A nanobody against a putative bacterial DnaT-like domain-containing protein

An arginine on one helix of this putative DnaT-like domain-containing protein lay at the centre of the site, among leucines and polar side chains. The structures and binding effects described here, however plausible, were computed and not measured.

Target: MALVIENGKVVPGADSFATAAELVTYATNFGKVIPVDEVAQESLLRRAALQMDAMPWKGKPVNRDQALAWPRVEVKRQGWVLRSDEIPPQIKAGQMALAAEIHADDLIAPETKTGAVVSETVGPISTTFAVASTSVSKPAATRQSYAQFAGLLESSSQVSLVRS

Starting nanobody: QVQLVESGGGLVQSGDSLRLSCTASGRLSEFNIVGWYRQAPGKRRELVADILKSGSTAYADSVKGRFTISRDNTKDTVYLQMNSLKPEDTAVYYCNAFARGSLEDYWGKGTQVTVSS

Backbone model:
């Protein structure tokens, strides 16, 4: 089934912001590896759009029951409230970047990943170590796609101060 | 921490059929996209078929008309019916599942399908 594109009108059943053709153009322009099969391209775009729903976007969905995280109301960027009837170009670009990153991840065996960092405290001294791991992890917050979303995500939660 | 376990692979002859199963340790109905991928020796992992929560299916050109994906949410299982198998279908077959709002893709460990001429 072809993609159902969200264009800012709260399209019922929307599953992507970008088309497969736009993904191909993006991949060509930025030297990204994607599958040649359109079905595989559409699958990547759907998966990217669903992952974006997990992100801490500014504002609120236009409609409680909308299919995707965007469009949104009450989003300020650089002092301006964005229109709620359009998809920012950065959202579409970020989706395509994420689709390419998901494809790269698909090529990695589940038992391969980068090391994790752990901390050890001995009295007043803390020491930080890197720990290699053989399991697959999800480093979505460190993806290059995240740069496209600059100014559209909520700030990190502040660390609460303990008062005693 | 959903686990996916594939089964049903084996050695068959060209023209034979096999049915692969992928059973989820959690509720399959929570997944928006469930797919079958395969990786032949010396090749990249590629999409074979996927099925959406809506029931819509899609197939790679190389398997259209021969393979059928289906899901049974009451058994938390997705199936790949593979008919008219060819030596080119020889690969490890993996299932994959993805839910809305998850930052994790879930993969099975794979099941070998070998088609002799």

Numbering is sequential along each chain, not an antibody scheme. That arginine, target Arg47, formed a salt bridge with nanobody Asp105, hydrogen-bonded to Tyr37 and lay against Ile33 and Phe98. Nanobody Arg100 reached target Asp53, while CDR2 met target Met1 and Ser43. Each mutant was made from, and compared with, the best design so far, called the template. Residues belong to the nanobody unless assigned to the target.

Mutant 1. T57A, R100K and E104H left predicted affinity about the same. In CDR3, Lys100 still lay against target Leu50 and Asp53 and bonded to the backbone of target Ala67, but lacked arginine's salt bridge to target Asp53 and its bond to target Gln66. Position 57 remained marginal, and 104 had no steady partner. The template was kept.

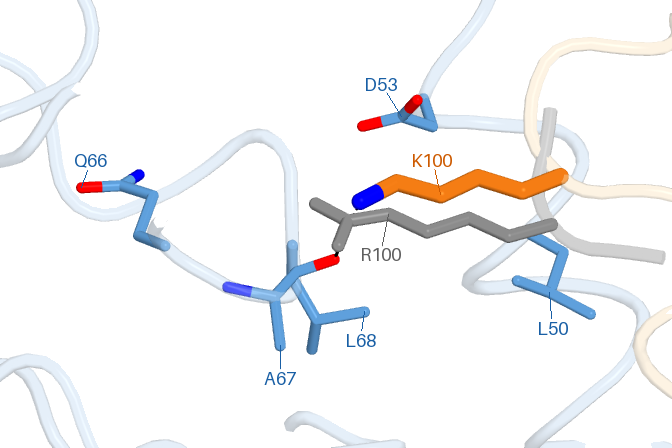
R100K beside target Leu50, Asp53, Gln66 and Ala67, with the old side chain gray, the new one orange and target residues blue. These views use one predicted model apiece and draw its polar contacts as dashes; the description keeps to bonds found in a majority of the models.

Mutant 2. With I33L, A99Q and R100K, the nanobody was expected to be a weaker binder. In CDR1, Leu33 kept target Arg47 but gave up isoleucine's contacts with target Arg46 and Leu50. Lys100 behaved as before, and Gln99 found no partner. Since lysine had been tolerated, the cost probably lay at 33 or 99.

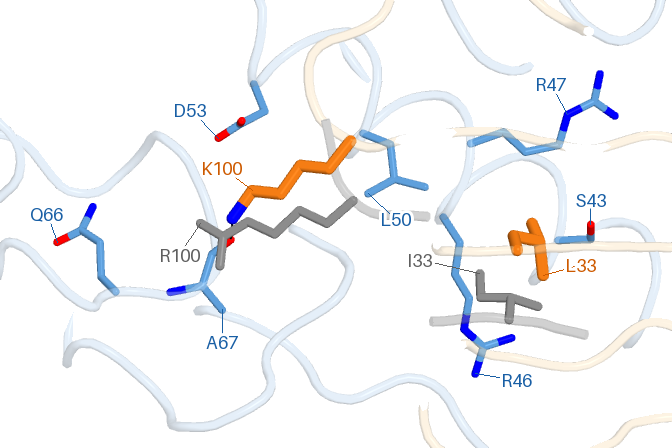
R100K and I33L with target Arg46, Arg47, Leu50 and Asp53.

Mutant 3. S56V, F98L and E104H gave a predicted gain. Where Phe98 had rested only on target Arg47, the smaller leucine also reached target Leu50 and Gln51, suggesting a better fit to the helix. His104 met target Val136, and Val56 in CDR2 kept serine's contact with target Met1. No change could be credited alone, and all three entered the template.

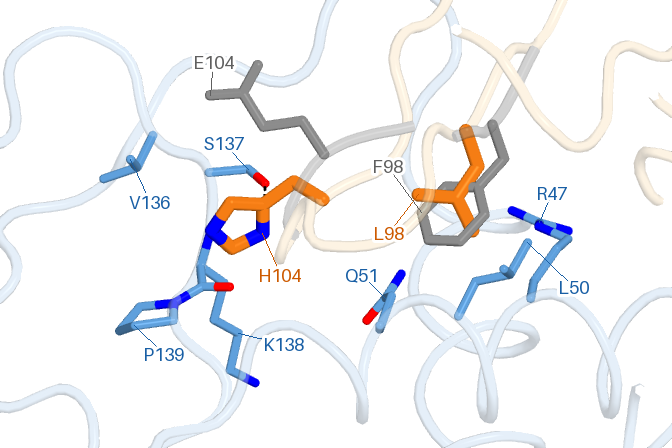
F98L and E104H with target Arg47, Leu50, Gln51 and Val136.

Mutant 4. I33L, L98A and R100K were expected to enhance affinity. Ala98 only brushed target Arg47 and Leu50, Leu33 again held just target Arg47, and Lys100 traded the salt bridge and its target Leu50 contact for a bond to the target Gln66 backbone. These local losses did not explain the gain. However, the nanobody resettled, bringing Ala58 onto target Val39 and easing the like-charge approach of Asp105 to target Asp106. A small residue at 98 may have allowed this. The mutant became the template.

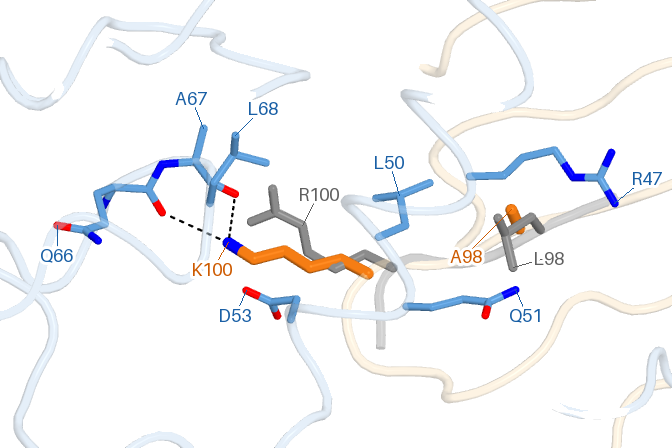
R100K and L98A with target Arg47, Leu50, Asp53 and Gln66.

Mutant 5. Y59F, G101S and Y106M made no clear difference to predicted binding. Ser101 merely grazed target Ala54, losing glycine's backbone hydrogen bond to target Leu50. As the nanobody moved, Ala58 left target Val39 and Lys100 released target Gln66, so these contacts appeared dispensable. Positions 59 and 106 stayed peripheral, and the template was retained.

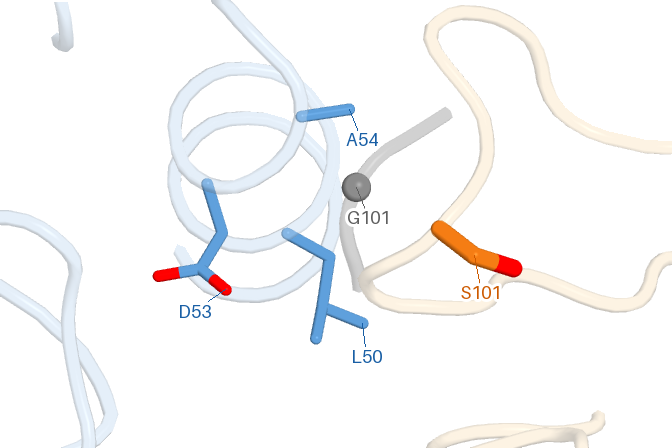
G101S near target Leu50, Asp53 and Ala54.

Mutant 6. Y59W, N96K and L103Y brought a large predicted loss. Lys96 pressed a positive charge against target Arg47, which asparagine had only skimmed, and probably repelled it. Tyr103 exchanged leucine's close fit on target Ala54 for glancing contacts. Trp59 remained marginal, and Ala58 came off target Val39.

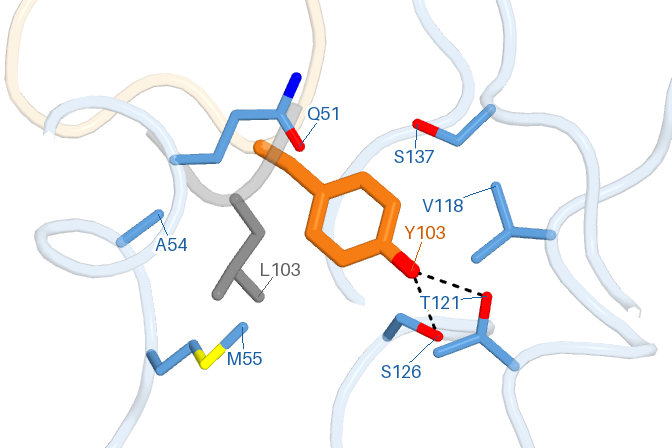
L103Y near target Gln51, Ala54 and Ser126.

Mutant 7. After V56S, S102I and H104K, expected affinity was essentially unchanged. Ser56 met target Met1 as valine had, suggesting little need for a hydrophobic group there, and Ile102 stayed as loosely engaged as serine. Lys104 approached the like charge of target Lys113, perhaps offset by framework Tyr94 reaching target Pro110 in an altered orientation. None was carried forward.

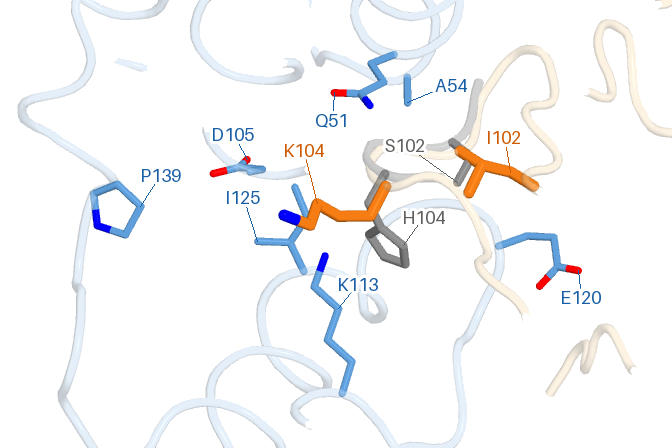
H104K and S102I with target Gln51, Ala54 and Lys113.

Mutant 8. A98F, K100R and H104E, all returns to starting residues, were predicted to make the nanobody bind much more weakly. Phe98 lay against target Leu50 and Gln51, and Arg100 regained its salt bridge, while Glu104 only grazed the target. Yet Leu52 left target Met1, Ala58 left target Val39, and Asp105 again neared target Asp106. Both this mutant and mutant 2 paired Leu33 with Phe98, a combination that may seat the nanobody poorly.

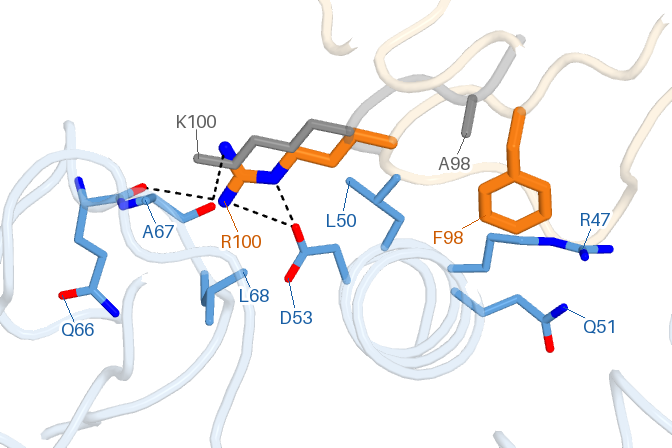
K100R and A98F with target Leu50, Gln51, Asp53 and Gln66.

Mutant 9. T57I, A58I and A99M were expected to reduce affinity. Ile58 kept target Val39, but the nanobody shifted and positions 52, 57 and 58 all lost touch with target Met1. Met99 added nothing to alanine's light contact with target Leu50, and Gly101 lost its backbone bond. The added bulk may have pushed CDR2 away.

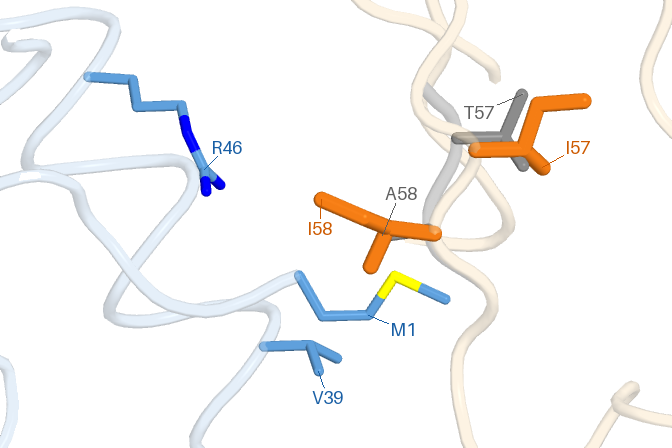
A58I and T57I with target Met1, Val39 and Arg46.

Mutant 10. The combination of L52I, D105Y and Y106F was predicted to bind more weakly. Tyr105 leaned on target Gln51 and hydrogen-bonded to the target's own Asp105, but sacrificed aspartate's salt bridge to target Arg47 and bond to target Gln51, the likeliest cost. Ile52 still met target Met1, and Phe106 skimmed target Thr134. In the new orientation, Tyr37 and Gly101 lost their bonds to target Ser43 and Leu50, respectively.

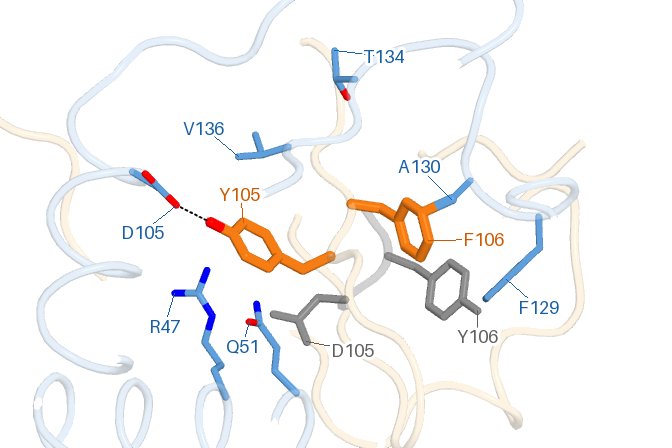
D105Y and Y106F with target Arg47, Gln51, Asp105 and Thr134.

Mutant 11. L33H, K100L and D105W produced a large predicted loss. The complex could not be modelled reliably, so the new contacts were unknown. Leucine cannot donate lysine's side-chain hydrogen bonds to the target Gln66 and Ala67 backbone, and tryptophan cannot balance the charge of target Arg47, whose leucine neighbour at 33 was also replaced.

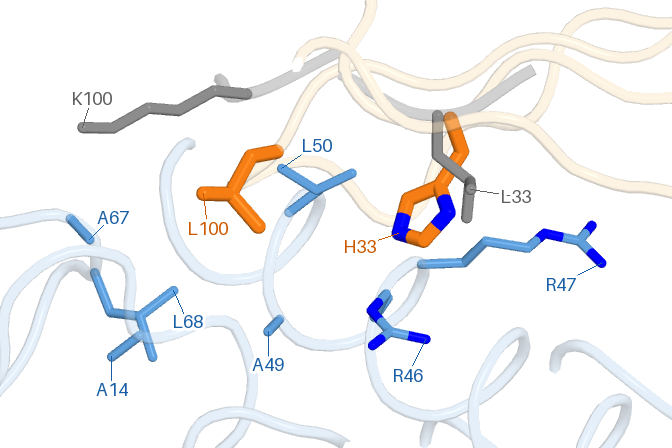
K100L and L33H, overlaid on the template's pose, with target Arg47, Leu50 and Ala67.

Mutant 12. With V56Y, K100L and D105L, a far weaker binder was expected, again without a dependable placement. Tyrosine's effect near target Met1 could not be judged. This mutant and the previous one both lacked the two CDR3 charges, suggesting that hydrophobic side chains could not replace those polar interactions.

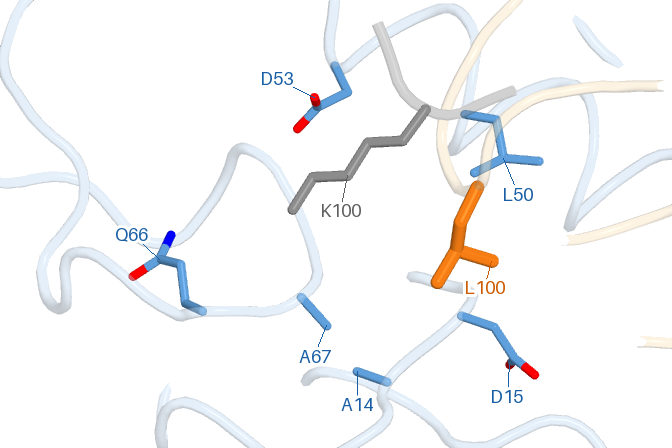
K100L, overlaid on the template's pose, with target Asp53, Gln66 and Ala67.

Mutant 13. L33F, G101L and D105I were expected to reduce affinity sharply. No trustworthy arrangement emerged, although Lys100 was intact. Isoleucine removed the charge that had paired with target Arg47, and larger residues at 33 and 101 may have crowded the helix bearing target Arg47 and Leu50.

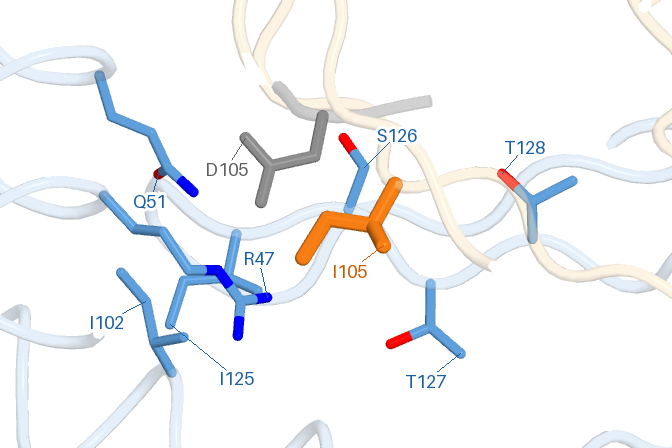
D105I near target Arg47, Gln51 and Ile102.

Mutant 14. N32Q, L33I and L52S gave a predicted loss. Gln32 met target Leu50 as asparagine had, while Ile33 swapped target Arg47 for target Arg46 and Leu50. Ser52 no longer reached target Met1, and as the nanobody moved, Ala58 left target Met1 and Val39. Loss of this hydrophobic patch was a plausible cause.

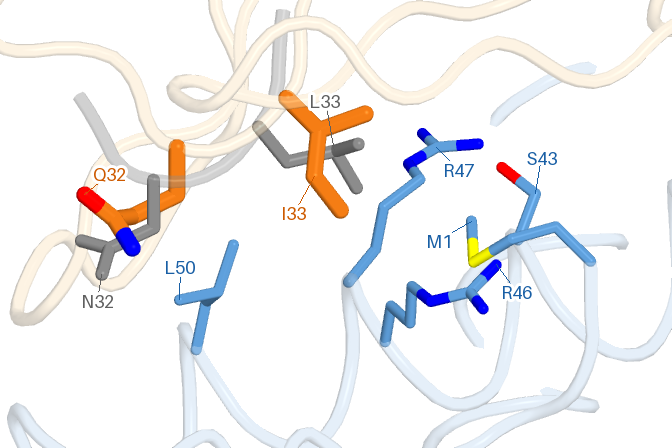
L33I and N32Q with target Arg46, Arg47 and Leu50.

Mutant 15. K100Y, G101S and L103I were predicted to weaken binding greatly. Tyr100 still lay against target Asp53 but had neither lysine's charge nor its bonds to the target backbone. Ser101 lost the bond to target Leu50, and Ala58 slid off target Val39. Both losses had been tolerated in mutant 5, and Ile103 kept target Ala54 while adding target Leu161, so tyrosine was the main suspect.

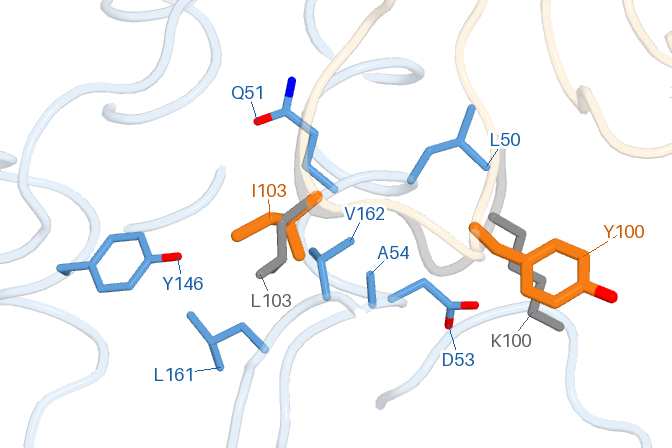
L103I and K100Y with target Asp53, Ala54 and Leu161.

Mutant 16. For L52S, Y59L and K100Y, the predicted loss was large. Tyr100 again made no bonds to the target backbone, Ser52 again missed target Met1, and Leu59 stayed marginal. The displaced nanobody also lost the contacts of Leu33, Ala58 and Gly101 with target Arg47, Val39 and Leu50, respectively, suggesting that both ends of the interface had loosened.

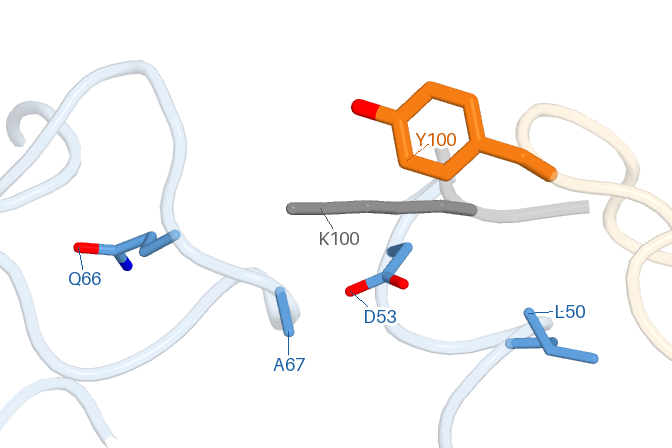
K100Y with target Leu50, Asp53, Gln66 and Ala67.

Mutant 17. A99D, K100L and G101W were expected to yield a much weaker binder, for which no reliable complex was obtained. Asp105 remained, but leucine removed the side-chain hydrogen-bond donor at 100. Asp99 may have been repelled by target Asp53, and tryptophan probably lacked room where glycine had bonded to target Leu50.

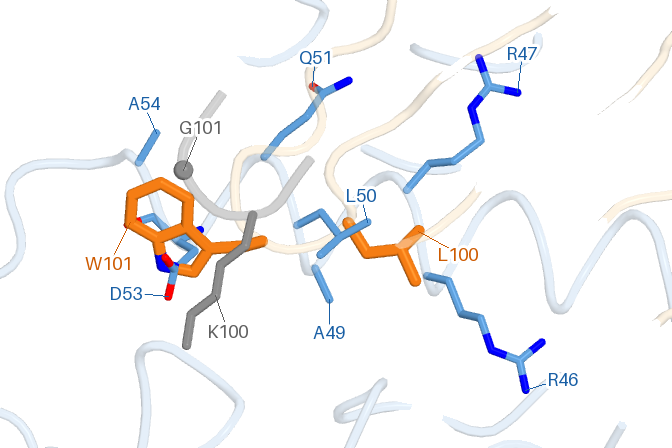
G101W and K100L, overlaid on the template's pose, with target Leu50, Asp53 and Ala54.

The best design was mutant 4, differing from the start by I33L, S56V, F98A, R100K and E104H. It was predicted to bind more tightly than the starting nanobody, with a confidently modelled interface.

Final nanobody: QVQLVESGGGLVQSGDSLRLSCTASGRLSEFNLVGWYRQAPGKRRELVADILKSGVTAYADSVKGRFTISRDNTKDTVYLQMNSLKPEDTAVYYCNAAAKGSLHDYWGKGTQVTVSS

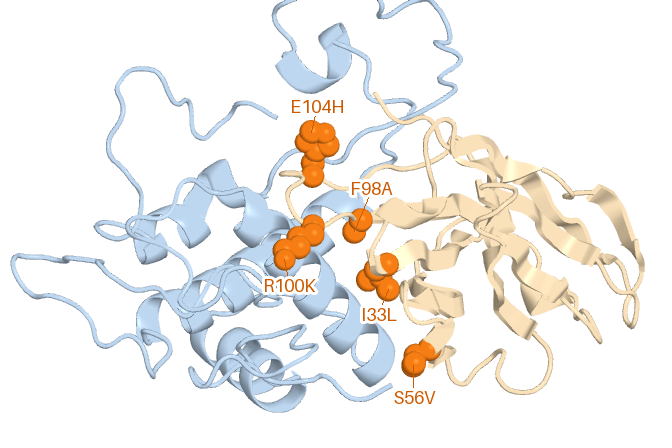
The final complex, with the target pale blue, the nanobody pale orange and side chains that differ from the start as orange spheres.

The predictions favored two charges in CDR3: aspartate at 105 for target Arg47 and Gln51, and a positive hydrogen-bond donor at 100, lysine in the best design, for target Asp53 and the Gln66 and Ala67 backbone. Every mutant that removed either charge lost predicted affinity, although always alongside other changes.

Around these, the models favored modest nonpolar side chains: Leu33 with a small residue at 98 by target Arg47, Leu103 on target Ala54, and Leu52 and Ala58 on target Met1 and Val39. Tyr37 and Asp50, never varied, bonded to target Ser43, and framework Leu47 covered target Val39 and Ala40. Positions 56, 102 and 104 appeared tolerant. The predictions argued against a positive charge at 96, bulk at 58, 99 or 101, Phe98 together with Leu33, and hydrophobic replacements at 100 or 105.